Variants of an antibody Fv against the chaperone NapD

A tryptophan near the N-terminus of NapD, a chaperone from Aeromonadaceae, marks the site considered here. It sits in a loop leading into strands that carry valines, isoleucines and tyrosines alongside several charged residues.

Target sequence: MTEHEWHVASLVVYCRPEHMQAAMDAITRLEGVEVPVSSDQGKLVVAIEGPSKRGVVDAIDRIALLDGILSTTLIYHEFAELEAGEEQQ

Starting Fv: VH: EVQLVQSGAEVKKPGASVKVSCKASGYTFTDYDMHWVRQAPGQGLEWIGGILPKFDLAIYRRKFQGRVTMTADTSTSTVYMELSSLRSEDTAVYYCARYRKQAYDYWGQGTLVTVSS VL: DVQVTQSPSSLSASVGDRVTITCRSSQSLTVSSGKSYLSWYLHKPGKAPQLLIYEGSNRASGVPDRFSGSGSGTDFTLTISSLQPEDFATYYCMQSYLFKFTFGQGTKVEIK

Folding the sequences together gives this model.
């Protein structure tokens, strides 16, 4: 088994300020996901780690679907294991 | 040539605020994040926060949240750090540093802020 | 929440000595690509810090090849193969894992 893999991603999440606390609560309940930085302007830095690329991508997709989320953008270059198109600027 | 040039030394009283500038040249200002790091006398380096100009987002170490504001002026390629409600333990040399490849590749010359009563 | 601890806190050495400084993290800083979220800096009184090593083992531009970084996971080492007079300084590691930023407490290298 190749279950020794470890993958990471960081992204900026923009959400409506009135939804920010609920979004942070939902985000931090996801496995391997933290919100190390938040601003009062509805912008969050979200950090994700996990044993598979697919799981990291799935977490990003789930975050993008939360109420009040306006956009998700990878902070380029934390994450060589994700596809280049997801890291390109 | 990449250069980060900071404003001059400041002497402040407890309870005041200080605003330190860092002017960047020699690269595309919005391509890289700028962080602030300080060193108090006899202490190690301490990360304060940073600004991500691409995202118009400032990020702060939790212990400074509420006392620090970081801004960027892209027209002058300058970042600012303002620290309010100063205490004597805020006496330190404050550095701006360009963040690239998970490291600080260029540093400003440092700004001494002295807080004394 | 990632702690990094340097060892030793200080050391005395002569010009020409091999110097080894370690940095230990409370959690792994290395991902599957082999990249490590750890960097090393040199800091002299009155001067700005200088980047020596990034991503665990990559020497920064203009840094002499006597400086090398090694290690992975939780354990990292900075080696100075032959100490020079200009290497008298305090050395710091810094972790940047998952958008958190923490410096080690520093290692003071004293000549003689």
């Amino acid at each position: 088994m190749t279950e020794h893999e470890w993958h990471v991603a960081s992204l900026v999440v923009y959400c409506r300020p009135e939804h920010m606390q609920a979004a942070m609560d939902a985000i931090t309940r996801l496995e391997g996901v933290e919100v190390p930085v938040s601003s009062d302007q509805g912008k969050l830095v979200v950090a994700i780690e996990g044993p598979s690329k697919r799981g990291v991508v799935d977490a990003i997709d789930r975050i993008a679907l939360l109420d009040g989320i306006l956009s998700t953008t990878l902070i380029y270059h934390e994450f060589a294991e994700l596809e280049a198109g997801e890291e390109q600027q | 040539e990449v250069q980060l040039v900071q404003s001059g030394a400041e002497v402040k009283k407890p309870g005041a605020s200080v605003k330190v500038s860092c002017k960047a040249s020699g690269y595309t200002f919005t391509d890289y994040d700028m962080h602030w790091v300080r060193q108090a006398p006899g202490q190690g380096l301490e990360w304060i926060g940073g600004i991500l100009p691409k995202f118009d987002l400032a990020i702060y170490r939790r212990k400074f949240q509420g006392r620090v504001t970081m801004t960027a002026d892209t027209s002058t390629s300058t970042v600012y750090m303002e620290l309010s409600s100063l205490r004597s333990e805020d006496t330190a040399v404050y550095y701006c540093a360009r963040y690239r490849k998970q490291a600080y590749d260029y540093w400003g010359q440092g700004t001494l802020v002295t807080v004394s009563s | 929440d990632v702690q990094v601890t340097q060892s030793p806190s200080s050391l005395s050495a002569s010009v020409g000595d091999r110097v080894t400084i370690t940095c230990r993290s409370s959690q792994s800083l290395t991902v599957s690509s082999g990249k490590s979220y750890l960097s090393w800096y040199l800091h002299k009184p009155g001067k700005a810090p200088q980047l020596l090593i990034y991503e665990g083992s990559n020497r920064a531009s203009g840094v002499p090849d006597r400086f090398s970084g090694s290690g992975s996971g939780t354990d990292f080492t900075l080696t100075i193969s032959s100490l020079q007079p200009e290497d008298f300084a305090t050395y710091y590691c810094m972790q940047s894992y998952l958008f958190k930023f923490t410096f080690g407490q520093g290692t003071k290298v004293e000549i003689k």

All structures and all gains or losses in binding are computed, with no experimental check. Binder residues carry H: or L: for the heavy or light chain, target residues have no prefix, and numbering is sequential along each chain. Each design is compared with the working design, the best so far.

1. The first design pairs H:Y99N with L:L98Y. H:Tyr99 in CDR-H3 has no lasting target contact, while L:Leu98 in CDR-L3 rests against Val8, Ala47 and Glu49. The pair scores far below the start and is dropped. The model cannot place it reliably. Tyrosine may crowd the leucine's space, but neither swap is tested alone.

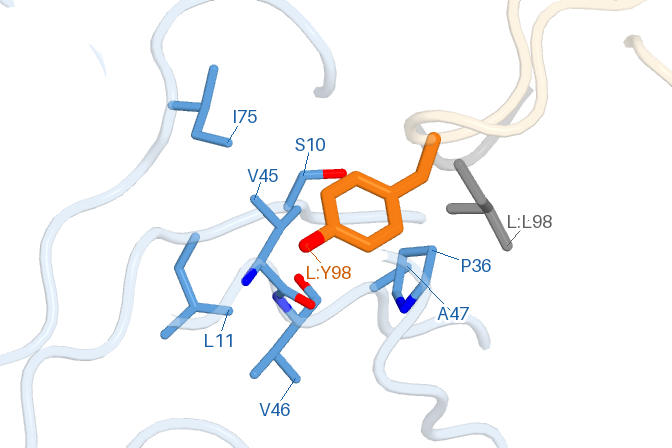
L:L98Y overlaid on the earlier pose near Ser10, Val45 and Ala47, with the old side chain gray, the new one orange and target residues blue. In every panel, a dashed line is a polar contact in that particular model; the text follows the consensus of the predictions, so the two can differ.

2. L:K35I replaces a CDR-L1 lysine that only grazes His77. The swap is predicted to strengthen binding and enters the working design. Isoleucine makes no steady contact itself, but the pose shifts: H:Asp33 hydrogen-bonds to Tyr76, H:Tyr99 leans on that same residue, and H:Phe55 reaches Tyr14. The benefit therefore seems indirect.

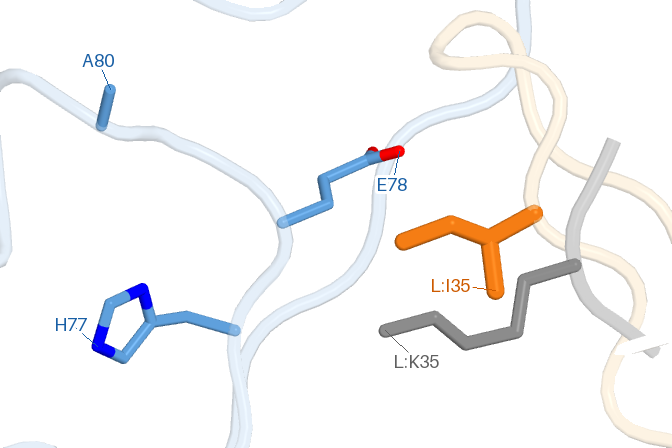
L:K35I beside His77, Glu78 and Ala80.

3. H:L57M and L:Y37F come together. H:Leu57 in CDR-H2 touches Val12, Val37 and Lys43, and L:Tyr37 in CDR-L1 touches Val8. The pair is predicted to boost binding greatly, and both swaps are kept. Methionine trades Val12 for Leu44 and Val45, while phenylalanine keeps Val8 and adds Tyr76. H:Asp33, H:Tyr99 and L:Phe99 lose their Tyr76 contacts. A flexible chain and a less polar ring plausibly suit these hydrophobic strands, though the credit cannot be divided.

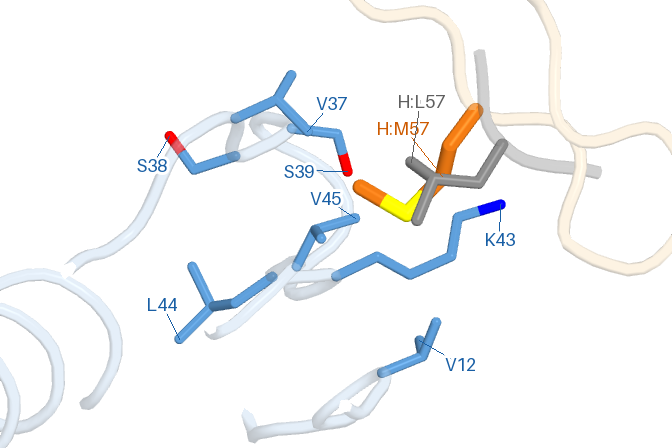
H:L57M among Val12, Val37, Lys43, Leu44 and Val45.

4. This design combines H:K101S, at a CDR-H3 position without steady contact, and L:V31N, where the CDR-L1 valine lies against Trp6 and Val8. By the model it is far less likely to bind, so the working design stands. No dependable pose emerges. A polar amide may suit the valine's hydrophobic neighbors poorly, although the heavy-chain swap could contribute.

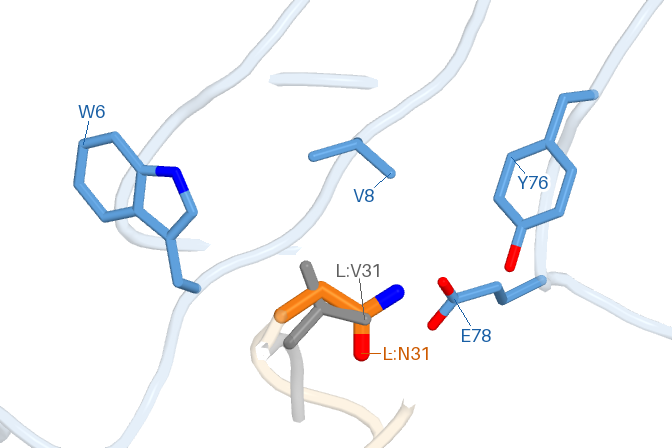
L:V31N overlaid on the earlier pose near Trp6, Val8, Tyr76 and Glu78.

5. L:Y97Q alters a CDR-L3 tyrosine that hydrogen-bonds to Trp6 and Glu49 and presses against Val8 and Glu49. It scores far below the working design and is set aside. The Fv adopts a different pose, with glutamine touching Val57 and hydrogen-bonding to Asp61. The tyrosine's combination of ring and hydroxyl probably helps fix the original orientation.

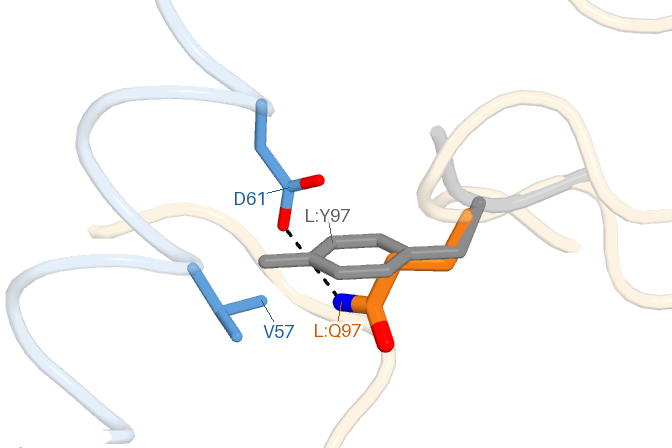
L:Y97Q near Val57 and Asp61, with the previous binder overlaid on the new pose.

6. H:F55M changes a CDR-H2 residue whose ring covers Val12, Tyr14, Thr73 and Ile75 and whose backbone hydrogen-bonds to Lys43. The swap is predicted to weaken binding sharply and is discarded. The pose becomes uncertain. Methionine is also hydrophobic, so the ring's broad, flat shape likely matters.

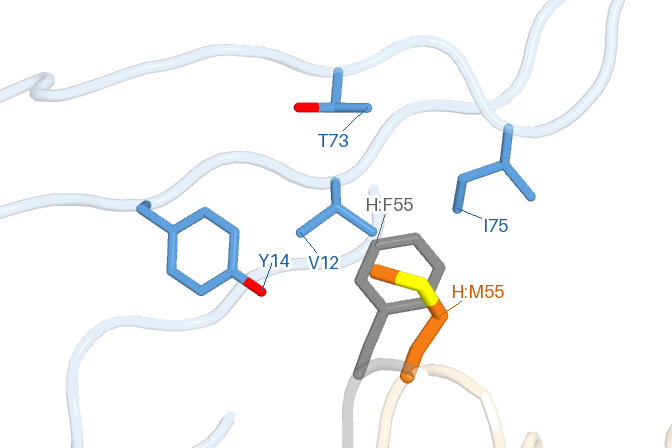
H:F55M with Val12, Tyr14, Thr73 and Ile75.

7. L:V31S, made alone, puts serine where valine meets Trp6 and Val8. The design scores far lower, and valine stays. With no trustworthy pose to inspect, the likely explanation is that a small hydroxyl side chain cannot replace the nonpolar contact.

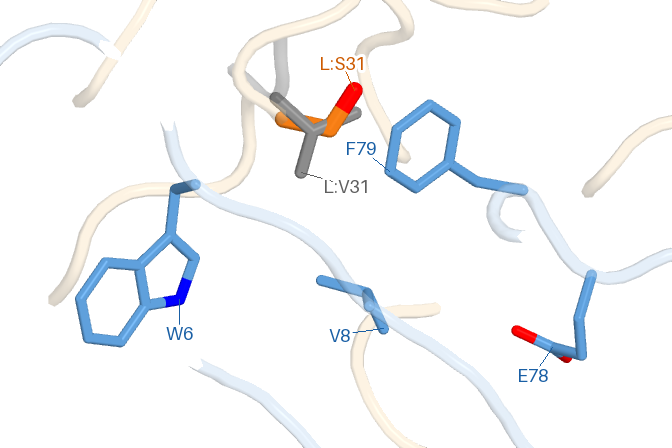
L:V31S near Trp6, Val8, Glu78 and Phe79.

8. L:V31K gives the same position, against Trp6 and Val8, a long charged side chain. This is predicted to diminish binding greatly and is not kept. The model settles on no clear arrangement. Any attraction to nearby Glu78 apparently fails to offset the loss of a compact hydrophobic group.

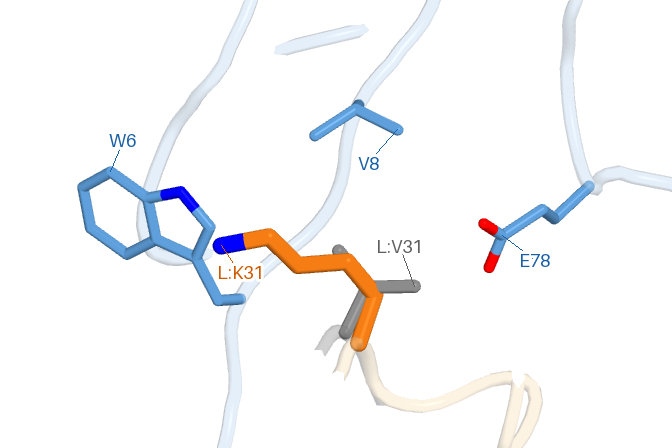
L:V31K overlaid on the earlier pose beside Trp6, Val8 and Glu78.

9. L:F99Q exchanges the CDR-L3 ring that sits against Ser10, Pro36 and Val45. The model finds binding far less likely, so phenylalanine remains. Placement of the variant is unreliable. Glutamine presumably offers too little nonpolar surface to the proline and valine.

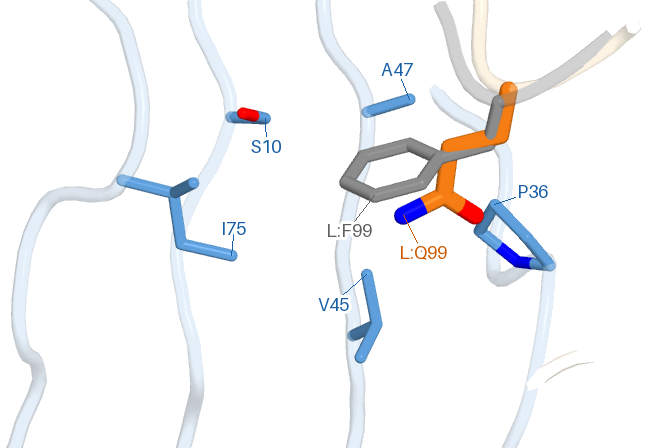
L:F99Q overlaid on the earlier pose near Ser10, Pro36 and Val45.

10. H:I59Q replaces a CDR-H2 isoleucine that contacts Val37. It scores far below the working design and is dropped. No convincing complex results, which suggests that even this small hydrophobic contact tolerates an amide poorly.

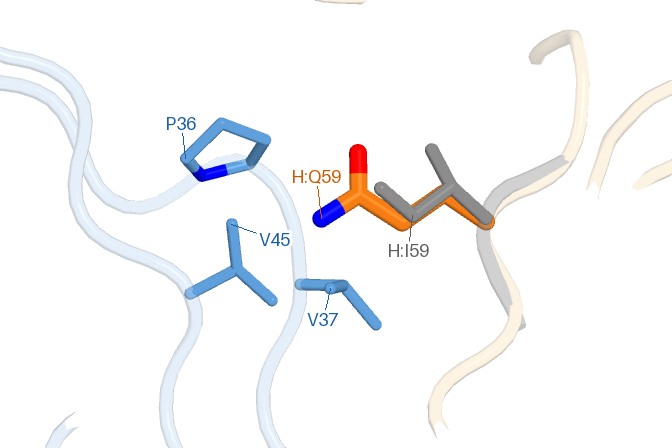
H:I59Q overlaid on the earlier pose by Pro36, Val37 and Val45.

11. L:Y97R returns to the tyrosine that engages Trp6, Val8 and Glu49. A large weakening of binding is predicted, and tyrosine is retained. Arginine forms a salt bridge with Glu49, but the pose shifts, parting H:Phe55 from Tyr14 and H:Met57 from Leu44 and Val45. Like glutamine, it seems unable to hold the Fv in position as the tyrosine does.

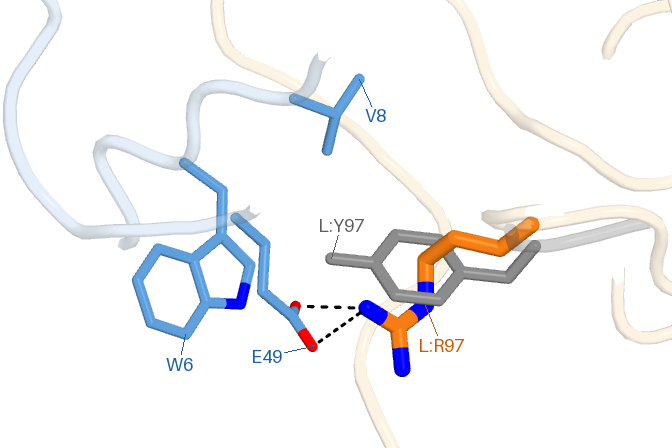
L:Y97R with Trp6, Val8 and Glu49.

12. H:P53I swaps a CDR-H2 proline that has no persistent target contact. The result scores above the working design and replaces it. Isoleucine also stays off the target, yet H:Met57 gains Ser38, H:Gln102 gains Tyr76 and L:Phe99 gains Ala47, while H:Phe55 loses Ile75. Removing proline's backbone restraint may let the loop settle differently.

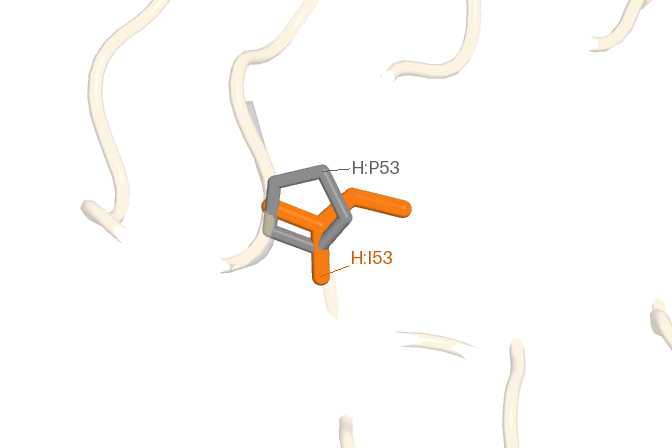
H:P53I, with no target residue close enough to draw.

13. L:V31L is paired with L:F37Y, which restores the starting tyrosine. The valine touches Trp6 and Val8, and the phenylalanine Val8 and Tyr76. Together the swaps are predicted to diminish binding greatly, and neither is kept. Leucine meets Val8 and Glu78 but loses Trp6, while tyrosine loses Tyr76 and only brushes Val8 and Glu78. H:Phe55 regains Ile75. The extra bulk, the hydroxyl or both may unseat CDR-L1.

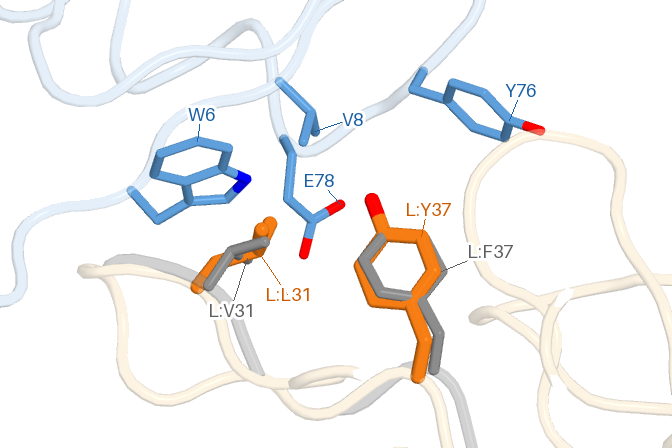
L:V31L and L:F37Y near Trp6, Val8, Tyr76 and Glu78.

14. L:S33N changes a CDR-L1 serine that touches and hydrogen-bonds to Glu78. Predicted binding is about the same, and the working design stands. Asparagine keeps the contact without the hydrogen bond, so that bond probably adds little.

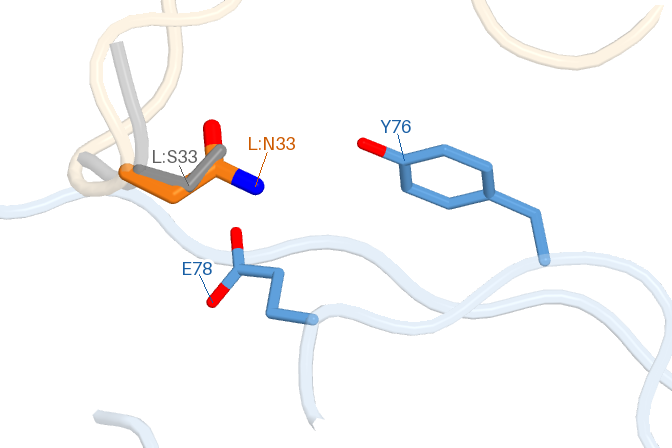
L:S33N beside Tyr76 and Glu78.

15. H:K101N alters the CDR-H3 lysine, which still lacks a steady partner. The design scores roughly level with the working design and is not adopted. Asparagine finds no partner either. This tolerance points toward L:V31N as the trouble in design 4, although serine here is never tested alone.

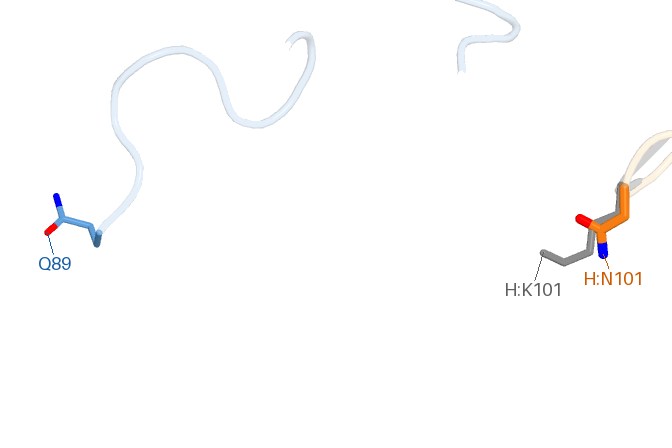
H:K101N with Gln89.

16. L:V31A trims the valine that contacts Trp6 and Val8. The swap is predicted to weaken binding, so valine stays. Alanine only skims Trp6, Val8 and Glu78. It is nonpolar, which may explain a milder loss than with serine or lysine, but it appears too short to fill the space.

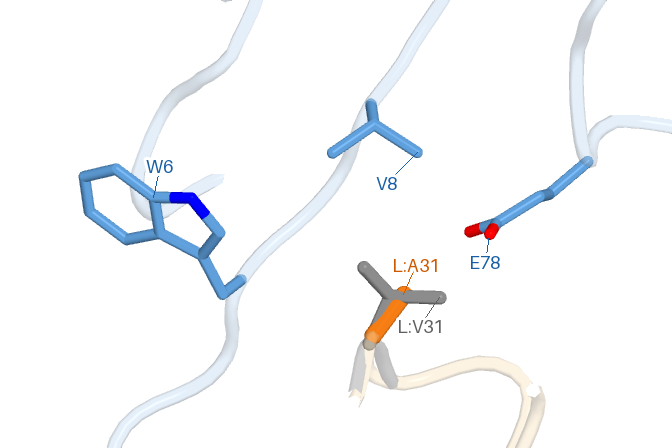
L:V31A near Trp6, Val8 and Glu78.

The best overall is design 12, which carries L:K35I, H:L57M, L:Y37F and H:P53I. It scores far above the start, and its interface is modelled with confidence.

Final Fv: VH: EVQLVQSGAEVKKPGASVKVSCKASGYTFTDYDMHWVRQAPGQGLEWIGGILIKFDMAIYRRKFQGRVTMTADTSTSTVYMELSSLRSEDTAVYYCARYRKQAYDYWGQGTLVTVSS VL: DVQVTQSPSSLSASVGDRVTITCRSSQSLTVSSGISFLSWYLHKPGKAPQLLIYEGSNRASGVPDRFSGSGSGTDFTLTISSLQPEDFATYYCMQSYLFKFTFGQGTKVEIK

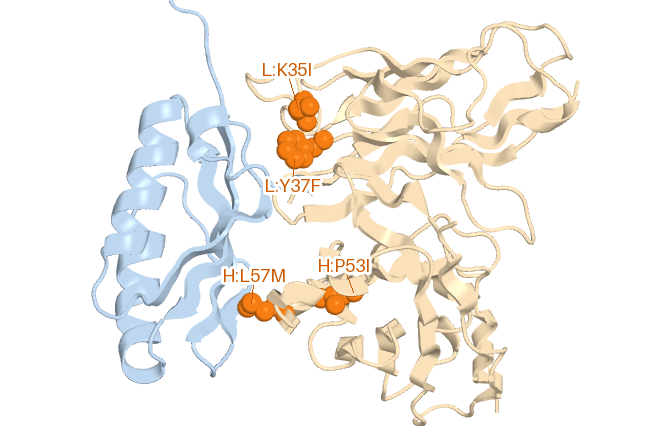
The final complex, with NapD pale blue, the Fv pale orange and the side chains that differ from the start as orange spheres.

Against NapD, the predictions favor closely fitted hydrophobic side chains across the strands. In CDR-H2, that means an aromatic H:Phe55 over Val12, Tyr14 and Thr73 and an aliphatic H:Ile59 on Val37. In the light chain, it means a compact, branched L:Val31 against Trp6 and Val8, the L:Phe99 ring over Pro36 and Val45, and L:Tyr97 hydrogen-bonding to Trp6 and Glu49. Nonpolar H:Met57, L:Phe37 and L:Leu98 also belong to the favored interface, though their evidence comes from paired swaps. Isoleucines at H:53 and L:35 appear to help indirectly, while L:33 and H:101 accept asparagine. The predictions disfavor polar or charged replacements at the hydrophobic contacts, a smaller side chain at L:31, and loss of the rings at H:55, L:97 or L:99, even where a salt bridge forms instead.